# Design review: a minibinder for a Parasteatoda tepidariorum SGNH esterase domain

The site posed a problem of mixed chemistry. Along one helix of the target, exposed leucine, isoleucine and valine side chains lay among lysines and arginines, with a loop alongside. A binder had to cover the greasy surface while accommodating the positive charges around it. The target was an SGNH hydrolase-type esterase domain-containing protein from Parasteatoda tepidariorum, and the starting design was a 64-residue minibinder.

Target sequence: MKALVIGDSMIKYLKPHLPDVILGHNVQLESFPGFQIKGLMEKIKEFSEFGVIVLHIGSNDCFVDAKTNITEYEKLLQEILLKNPGCEIFITRILTRLPSQYLDVKQRLSECIRLRQWNKNVKALNEMLDILSTNSPNLHFCSSPKINWNRYLALDGVHFSRFGNDAFGQYLTFILSDYFAWVTKSKTDSLR

Starting binder sequence: MSLEELRERLKREGDGPGDAQMEFLAENIDKFTPEQRRAAADVIADQGEDMSPEARSTLDILRA

Modelled complex:
């Protein structure tokens, strides 16, 4: 089957860290820097015949509340299933942000004030995505509860560092490998 | 301002509405002595079990 990993600038440099083939299944990566959930919903109309889609989107949306963003996310999910019937969708956790290290001390403290509301919106949206995924058998929320992703952000406090891209690539490879191994087992068992 | 007055001010601002604690820190950080920075860091560290990313960043700034 084909898998698609799709998102905004957070995955822009992921290519060298994500295999093109995992357990005999093709993996395609599509990054759209600056995209919001709504923009990806329009773009996803161009992608069909995928059995697995991994989403990393919403980092650019959290200046508005989670109730607004979940509605847009639901529209994206509906469009994916319309274009890719029976697709399994892996929703990756939207990351919180840190103050840019390029700012001086006073500016970084001021940024902490601004980011309080931003990160609240991120956290609330992730909680809603988790609940949404629990209520749908084809949706899987990837919470990564043992990983502190903020440790892997670049100095801008927003994008993955080089080590962060490597860590996230390994994480996605694990998710996809685990799922593809399950698919192979299910087919082998059914051939008896 | 004494260390005790600073601790009391920060605790009061942390319990209040809005962003008063962080605004106070941002306005005054350049004027803090090393002892005042440590006292402020202690107050921030004591505020909760699960520290938000922005609270962790504030603590790291004060302890630098």
């Amino acid at each position: 089957m084909k898998a698609l990993v799709i998102g905004d600038s957070m995955i822009k440099y992921l290519k060298p860290h994500l295999p093109d083939v995992i357990l005999g299944h093709n993996v395609q990566l599509e990054s759209f820097p600056g995209f919001q959930i709504k923009g990806l919903m329009e773009k996803i109309k161009e992608f069909s015949e995928f059995g697995v889609i991994v989403l990393h989107i919403g980092s650019n949306d959290c200046f508005v509340d989670a109730k607004t963003n979940i509605t847009e996310y639901e529209k994206l999910l509906q469009e994916i299933l319309l274009k890719n019937p029976g697709c399994e969708i892996f929703i990756t956790r939207i990351l919180t942000r840190l103050p840019s290290q390029y700012l001086d001390v006073k500016q970084r403290l001021s940024e902490c004030i601004r980011l309080r509301q931003w990160n609240k919106n991120v956290k609330a949206l992730n909680e809603m995505l988790d609940i949404l995924s629990t209520n749908s058998p084809n949706l899987h929320f990837c919470s990564s509860p043992k990983i502190n992703w903020n440790r892997y952000l670049a100095l801008d406090g927003v994008h993955f560092s080089r080590f962060g891209n490597d860590a996230f690539g390994q994480y996605l490879t694990f998710i996809l490998s685990d799922y593809f191994a399950w698919v192979t087992k299910s087919k082998t068992d059914s051939l008896r | 301002m004494s260390l005790e007055e600073l601790r009391e001010r920060l605790k009061r601002e942390g319990d209040g509405p809005g962003d008063a604690q962080m605004e106070f820190l941002a306005e005054n950080i350049d004027k803090f002595t090393p002892e005042q920075r440590r006292a402020a860091a202690d107050v921030i560290a004591d505020q909760g079990e699960d520290m938000s990313p922005e609270a962790r960043s504030t603590l790291d700034i004060l302890r630098a």

All structures here were modelled, and every reported effect rests on a computed assessment of the interface, not on a measurement.

## 1. G18E, P53Q and S57F

Binder G18, in a loop, made a backbone hydrogen bond to target R116. In the binder's fourth helix, P53 lay against target T96 and N150, and S57 against target P99.

Swapping in G18E, P53Q and S57F gave a much weaker predicted binder, and the starting design was kept. The model could not place the mutant reliably. All three side chains had grown, so crowding was plausible, but no single substitution could be blamed.

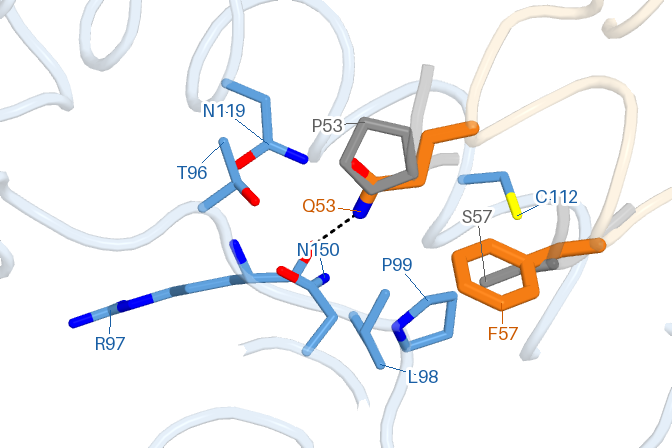
P53Q and S57F near target T96, P99 and N150, with old side chains in gray, new ones in orange and target residues in blue. Dashes in these pictures mark polar contacts in a single prediction; the description keeps to bonds found in a majority of the models.

## 2. E23P and E54V

Binder E23, in the second helix, only grazed target I113. E54, in the fourth, rested against target C112 and R116 and hydrogen-bonded to N119.

The mutant carrying E23P and E54V was predicted to bind far less strongly than the starting design and was dropped. No dependable binding mode emerged. Proline could have disrupted the second helix, while valine could not reproduce the hydrogen bond to N119. Either might have been enough.

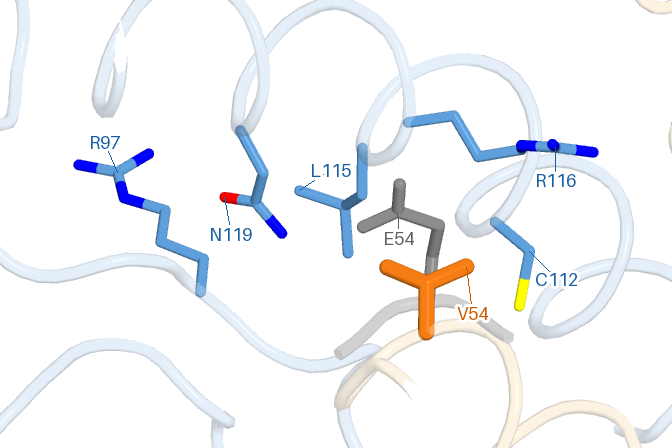
E54V beside target C112, R116 and N119.

## 3. I61Q

Binder I61, in the fourth helix, sat against target V105, R108 and L109.

In the prediction, I61Q rendered the binder far less potent at binding the target, so isoleucine stayed. The mutant's position on the target was uncertain. Because this substitution came alone, it suggested that the patch needed a branched hydrocarbon and was poorly served by a polar amide, which is costly to withdraw from water.

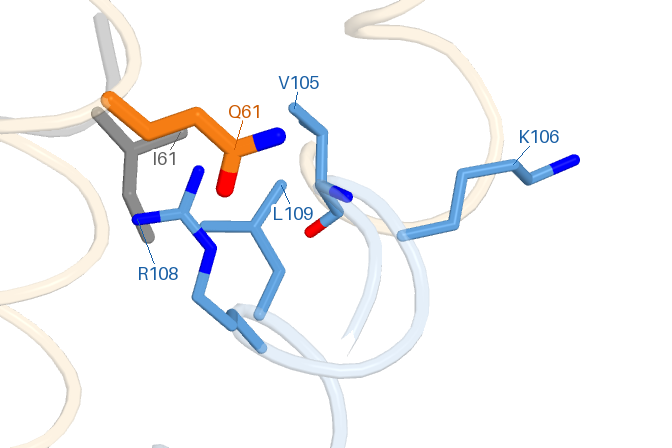
I61Q, overlaid on the earlier design's pose, with target V105, R108 and L109.

## 4. M22L, E23M and D30E

All three positions lay in the binder's second helix. M22 leaned on target I113, E23 brushed the same residue, and D30 formed a salt bridge with target K106.

One would expect the mutant with M22L, E23M and D30E to bind more tightly than the starting design, and it became the best design so far. L22 reached target C112 and R116 as well as I113. M23 still only skimmed I113, and E30 kept a marginal contact with K106 in place of the salt bridge.

Elsewhere, binder L25 met target L109 and binder E54 met target L115. Binder G18 lost its hydrogen bond, and binder R12 came near the like-charged target R116. Broader nonpolar contact may have outweighed these costs, but the credit belonged to the three substitutions together.

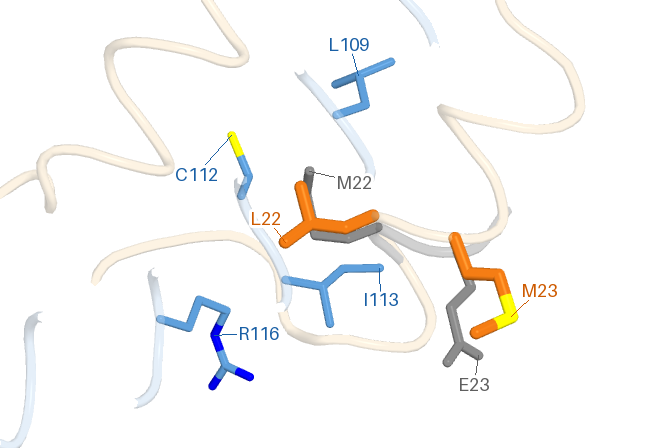
M22L and E23M near target C112, I113 and R116.

## 5. R12I, D19Q and A26P

Binder R12, in the first helix, lay near the positive charge of target R116. Loop residue D19 formed a salt bridge with that arginine and touched target I113, while A26, in the second helix, contacted target L109.

With R12I, D19Q and A26P swapped in, predicted binding fell far below that of the best design so far, and none was retained. The complex could not be modelled with confidence. Any relief from charge repulsion was probably overwhelmed by losing the salt bridge, putting proline inside a helix, or both.

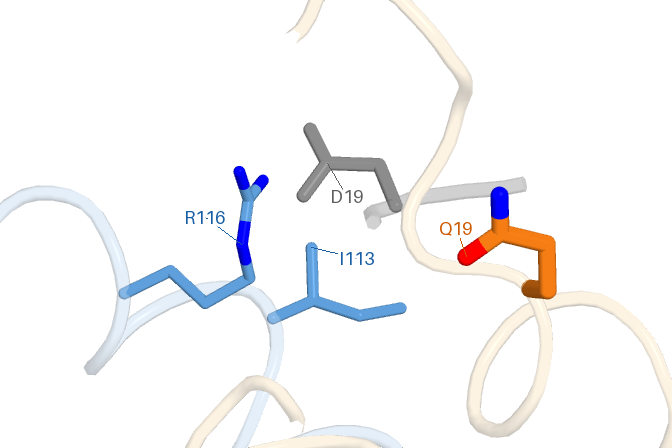
D19Q, overlaid on the earlier design's pose, beside target I113 and R116.

## 6. P53D

Binder P53, in the fourth helix, now rested against T96 in the target's loop.

Modelled binding of the P53D mutant was much weaker than that of the best design so far, so proline remained. Yet D53 hydrogen-bonded to target T96 and N150, and binder I29 gained contact with target K106. Binder D19 lost touch with target I113, L25 left target L109, and R12 moved away from target R116.

These contacts did not clearly explain so large a decline. Proline's rigidity may have mattered, or the new hydrogen bonds may not have repaid the cost of stripping water from a carboxylate.

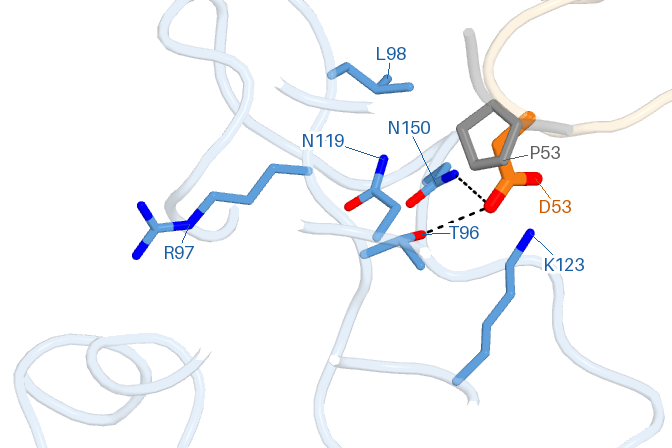
P53D with target T96, N119, K123 and N150.

## 7. E54Y

In the best design so far, binder E54 lay against target L115, R116 and N119, with a hydrogen bond to N119.

E54Y was predicted to make the binder much less potent and was rejected. The model found no convincing placement for it. Tyrosine can form hydrogen bonds, but its bulky, neutral ring was probably a poor replacement for a flexible acid that could reach N119 while lying beside the positive R116.

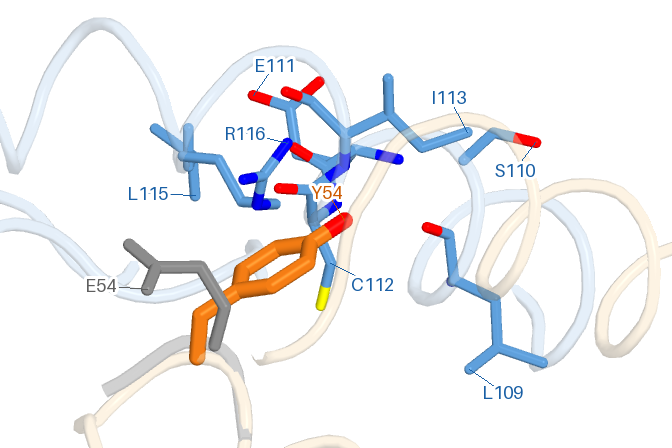
E54Y, overlaid on the earlier design's pose, near target C112, L115 and R116.

## 8. L25A, A26G and E54R

Binder L25 and A26, in the second helix, both touched target L109. E54 held its place against target L115, R116 and N119.

The combination of L25A, A26G and E54R would be expected to bind far more weakly than the best design so far, and it was discarded. Its docking was unresolved. The first two substitutions removed hydrocarbon next to L109, with glycine also liable to loosen the helix, and the third put a positive charge beside R116. Their effects could not be separated.

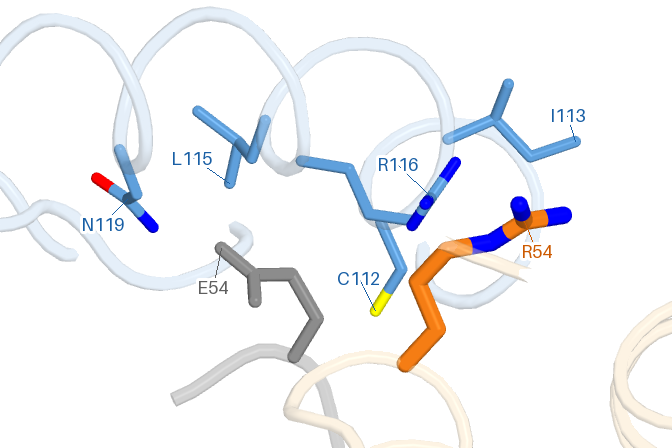
E54R, overlaid on the earlier design's pose, near target L115, R116 and N119.

## 9. E30R and I61V

Binder E30 made only a glancing contact with target K106, while I61 fitted against target R108 and L109.

Introducing E30R and I61V produced a far weaker predicted binder, and neither went forward. No reliable complex was obtained. Arginine may have been repelled by K106, and valine, one carbon smaller than isoleucine, may have left a gap. The pairing left open whether valine alone would be tolerated.

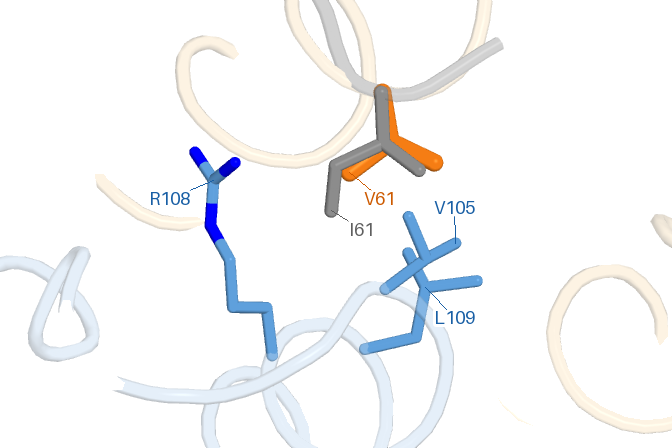
I61V facing target V105, R108 and L109.

## 10. A26I

Binder A26, in the second helix, offered just a methyl group to target L109.

The A26I mutant was computed to bind more strongly than the best design so far and took its place. I26 kept the contact with L109 and extended to target S110. Binder L25 no longer touched L109, and binder R12 no longer lay near target R116.

As the only substitution, A26I earned the credit. The larger hydrophobic side chain probably filled space that alanine had left open, although reduced repulsion between the arginines could also have contributed.

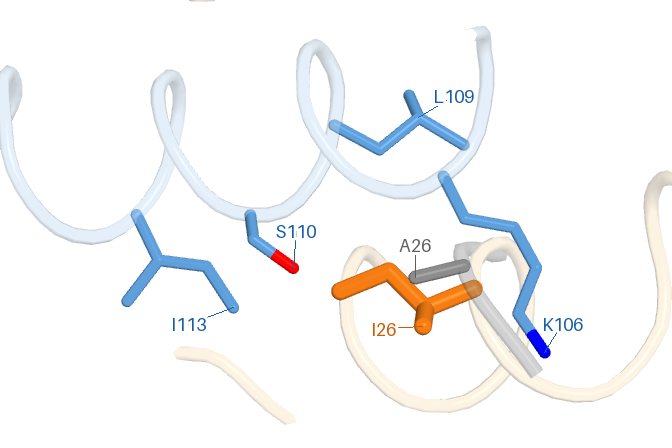
A26I beside target L109, S110 and I113.

## 11. E30F, E54S and I61S

Binder E30 now lay against target K106. E54 contacted target C112 and R116 and hydrogen-bonded to N119, and I61 covered target R108 and L109.

Together, E30F, E54S and I61S left the binder far less potent in the prediction and were set aside. The mutant had no well-defined position on the target. It had lost two acids facing basic residues, and serine was probably too short to replace either E54 or I61, though the individual costs were unknown.

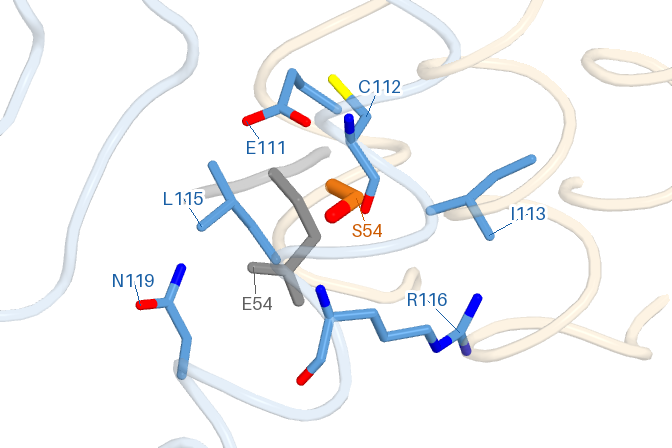
E54S, overlaid on the earlier design's pose, near target C112, R116 and N119.

## 12. E54P

Binder E54 ran alongside target C112 and R116 to make its hydrogen bond with N119.

One would expect the E54P mutant to bind much more weakly than the best design so far, so glutamate was kept. The model did not settle on a trustworthy arrangement. Like tyrosine, proline lacked the carboxylate, which suggested a shared cause. It would also have constrained the backbone directly after binder P53.

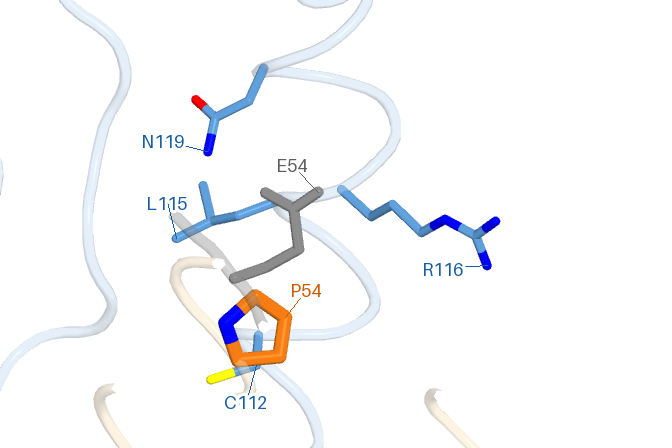
E54P with target C112, L115, R116 and N119.

## 13. I29F and E54Q

Binder I29, in the second helix, nestled against target V105 and L109. E54 retained its contacts with target C112, R116 and N119.

Swapping in I29F and E54Q sharply weakened predicted binding, and the best design so far was unchanged. The mutant could not be docked with confidence. Glutamine preserved glutamate's length and could still hydrogen-bond, so the result was consistent with a need for negative charge. However, an oversized ring at position 29 could equally have explained it.

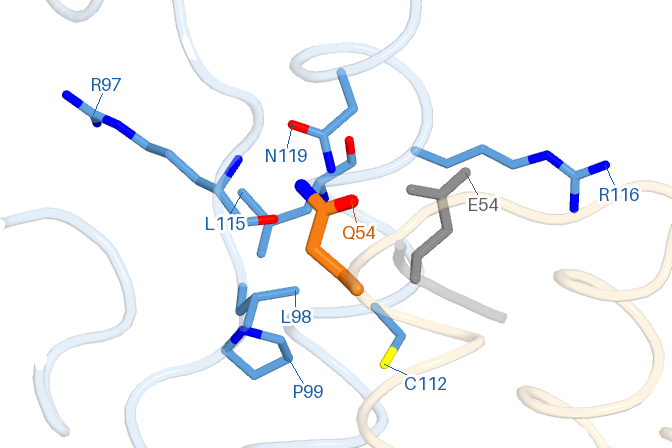
E54Q, overlaid on the earlier design's pose, near target C112, R116 and N119.

## 14. G18Q and L22M

Binder G18, in the loop, scarcely reached target R116. L22, in the second helix, contacted target C112 and I113.

The mutant with G18Q and L22M was predicted to bind more strongly and became the best design so far. Q18 lay against R116, while the restored M22 traded C112 for target L109 and kept I113. Glutamine supplied a side chain where there had been none, and flexible methionine may have suited the space next to binder I26. Neither was tested alone.

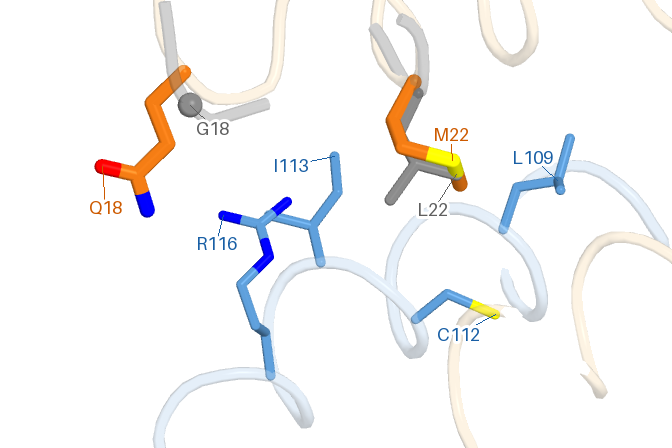
G18Q and L22M with target L109, C112, I113 and R116.

## 15. E13P, M22L and M51L

Binder E13, in the first helix, and M51, in a loop, had no persistent contact with the target. M22 spanned target L109 and I113.

E13P, M22L and M51L rendered the binder far less potent in the model and were not adopted. P13 and L51 remained off the interface, and L22 returned to target C112 and I113. Binder I26 and I29 gained contact with target K106, and E30 formed a salt bridge with it. Meanwhile, binder D19, P53 and E54 lost their contacts with target I113, T96 and C112, respectively.

Leucine at position 22 had been part of earlier improved designs, so it was not an obvious culprit. Proline in the first helix may have disturbed the fold, but the cause remained uncertain.

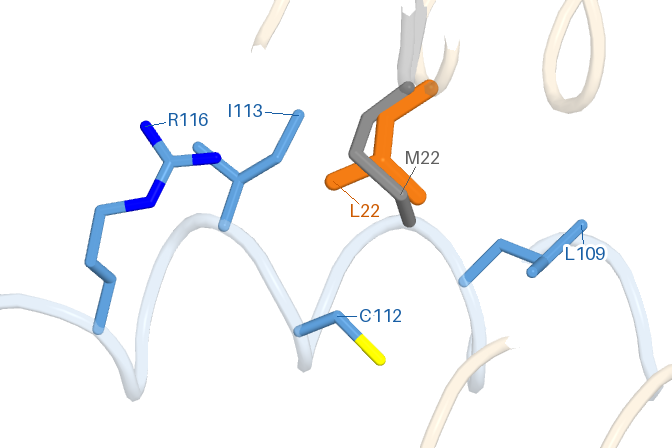
M22L near target L109, C112, I113 and R116.

## The resulting design and what the target favored

The overall best was mutant 14, which differed from the start by G18Q, E23M, A26I and D30E. It had a confidently modelled interface and was predicted to bind far better than the starting design.

Final binder sequence: MSLEELRERLKREGDGPQDAQMMFLIENIEKFTPEQRRAAADVIADQGEDMSPEARSTLDILRA

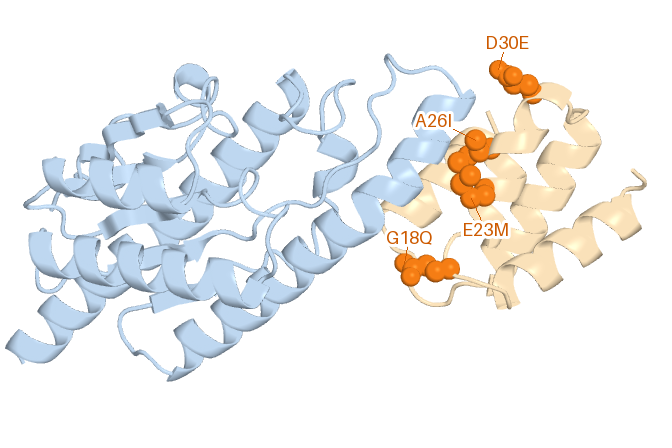
The whole final complex, with the target in pale blue, the binder in pale orange and side chains that differ from the start as orange spheres.

The predictions favored aliphatic side chains gathered around target L109. Binder M22 linked it to I113, I26 to S110, I29 to V105 and I61 to R108. Single substitutions supported isoleucine over alanine at position 26 and over glutamine at position 61. The case for methionine over leucine at position 22 was less certain.

Around target R116, the predictions favored a salt bridge from binder D19, contact from Q18, and above all glutamate at position 54, which also hydrogen-bonded to target N119. Every mutant that replaced E54 fared far worse, although only tyrosine and proline were tried alone. At the edges, binder E30 met target K106, while the compact P53 and S57 lay against target T96 and P99.

The computed results argued against losing the acid at position 54, adding one at position 53, or making position 61 polar. Less directly, because other substitutions came with them, they discouraged new helical prolines, aromatic rings at positions 29, 30 and 57, and positive charges facing target K106 or R116. Extra hydrogen bonds or salt bridges did not by themselves ensure stronger predicted binding.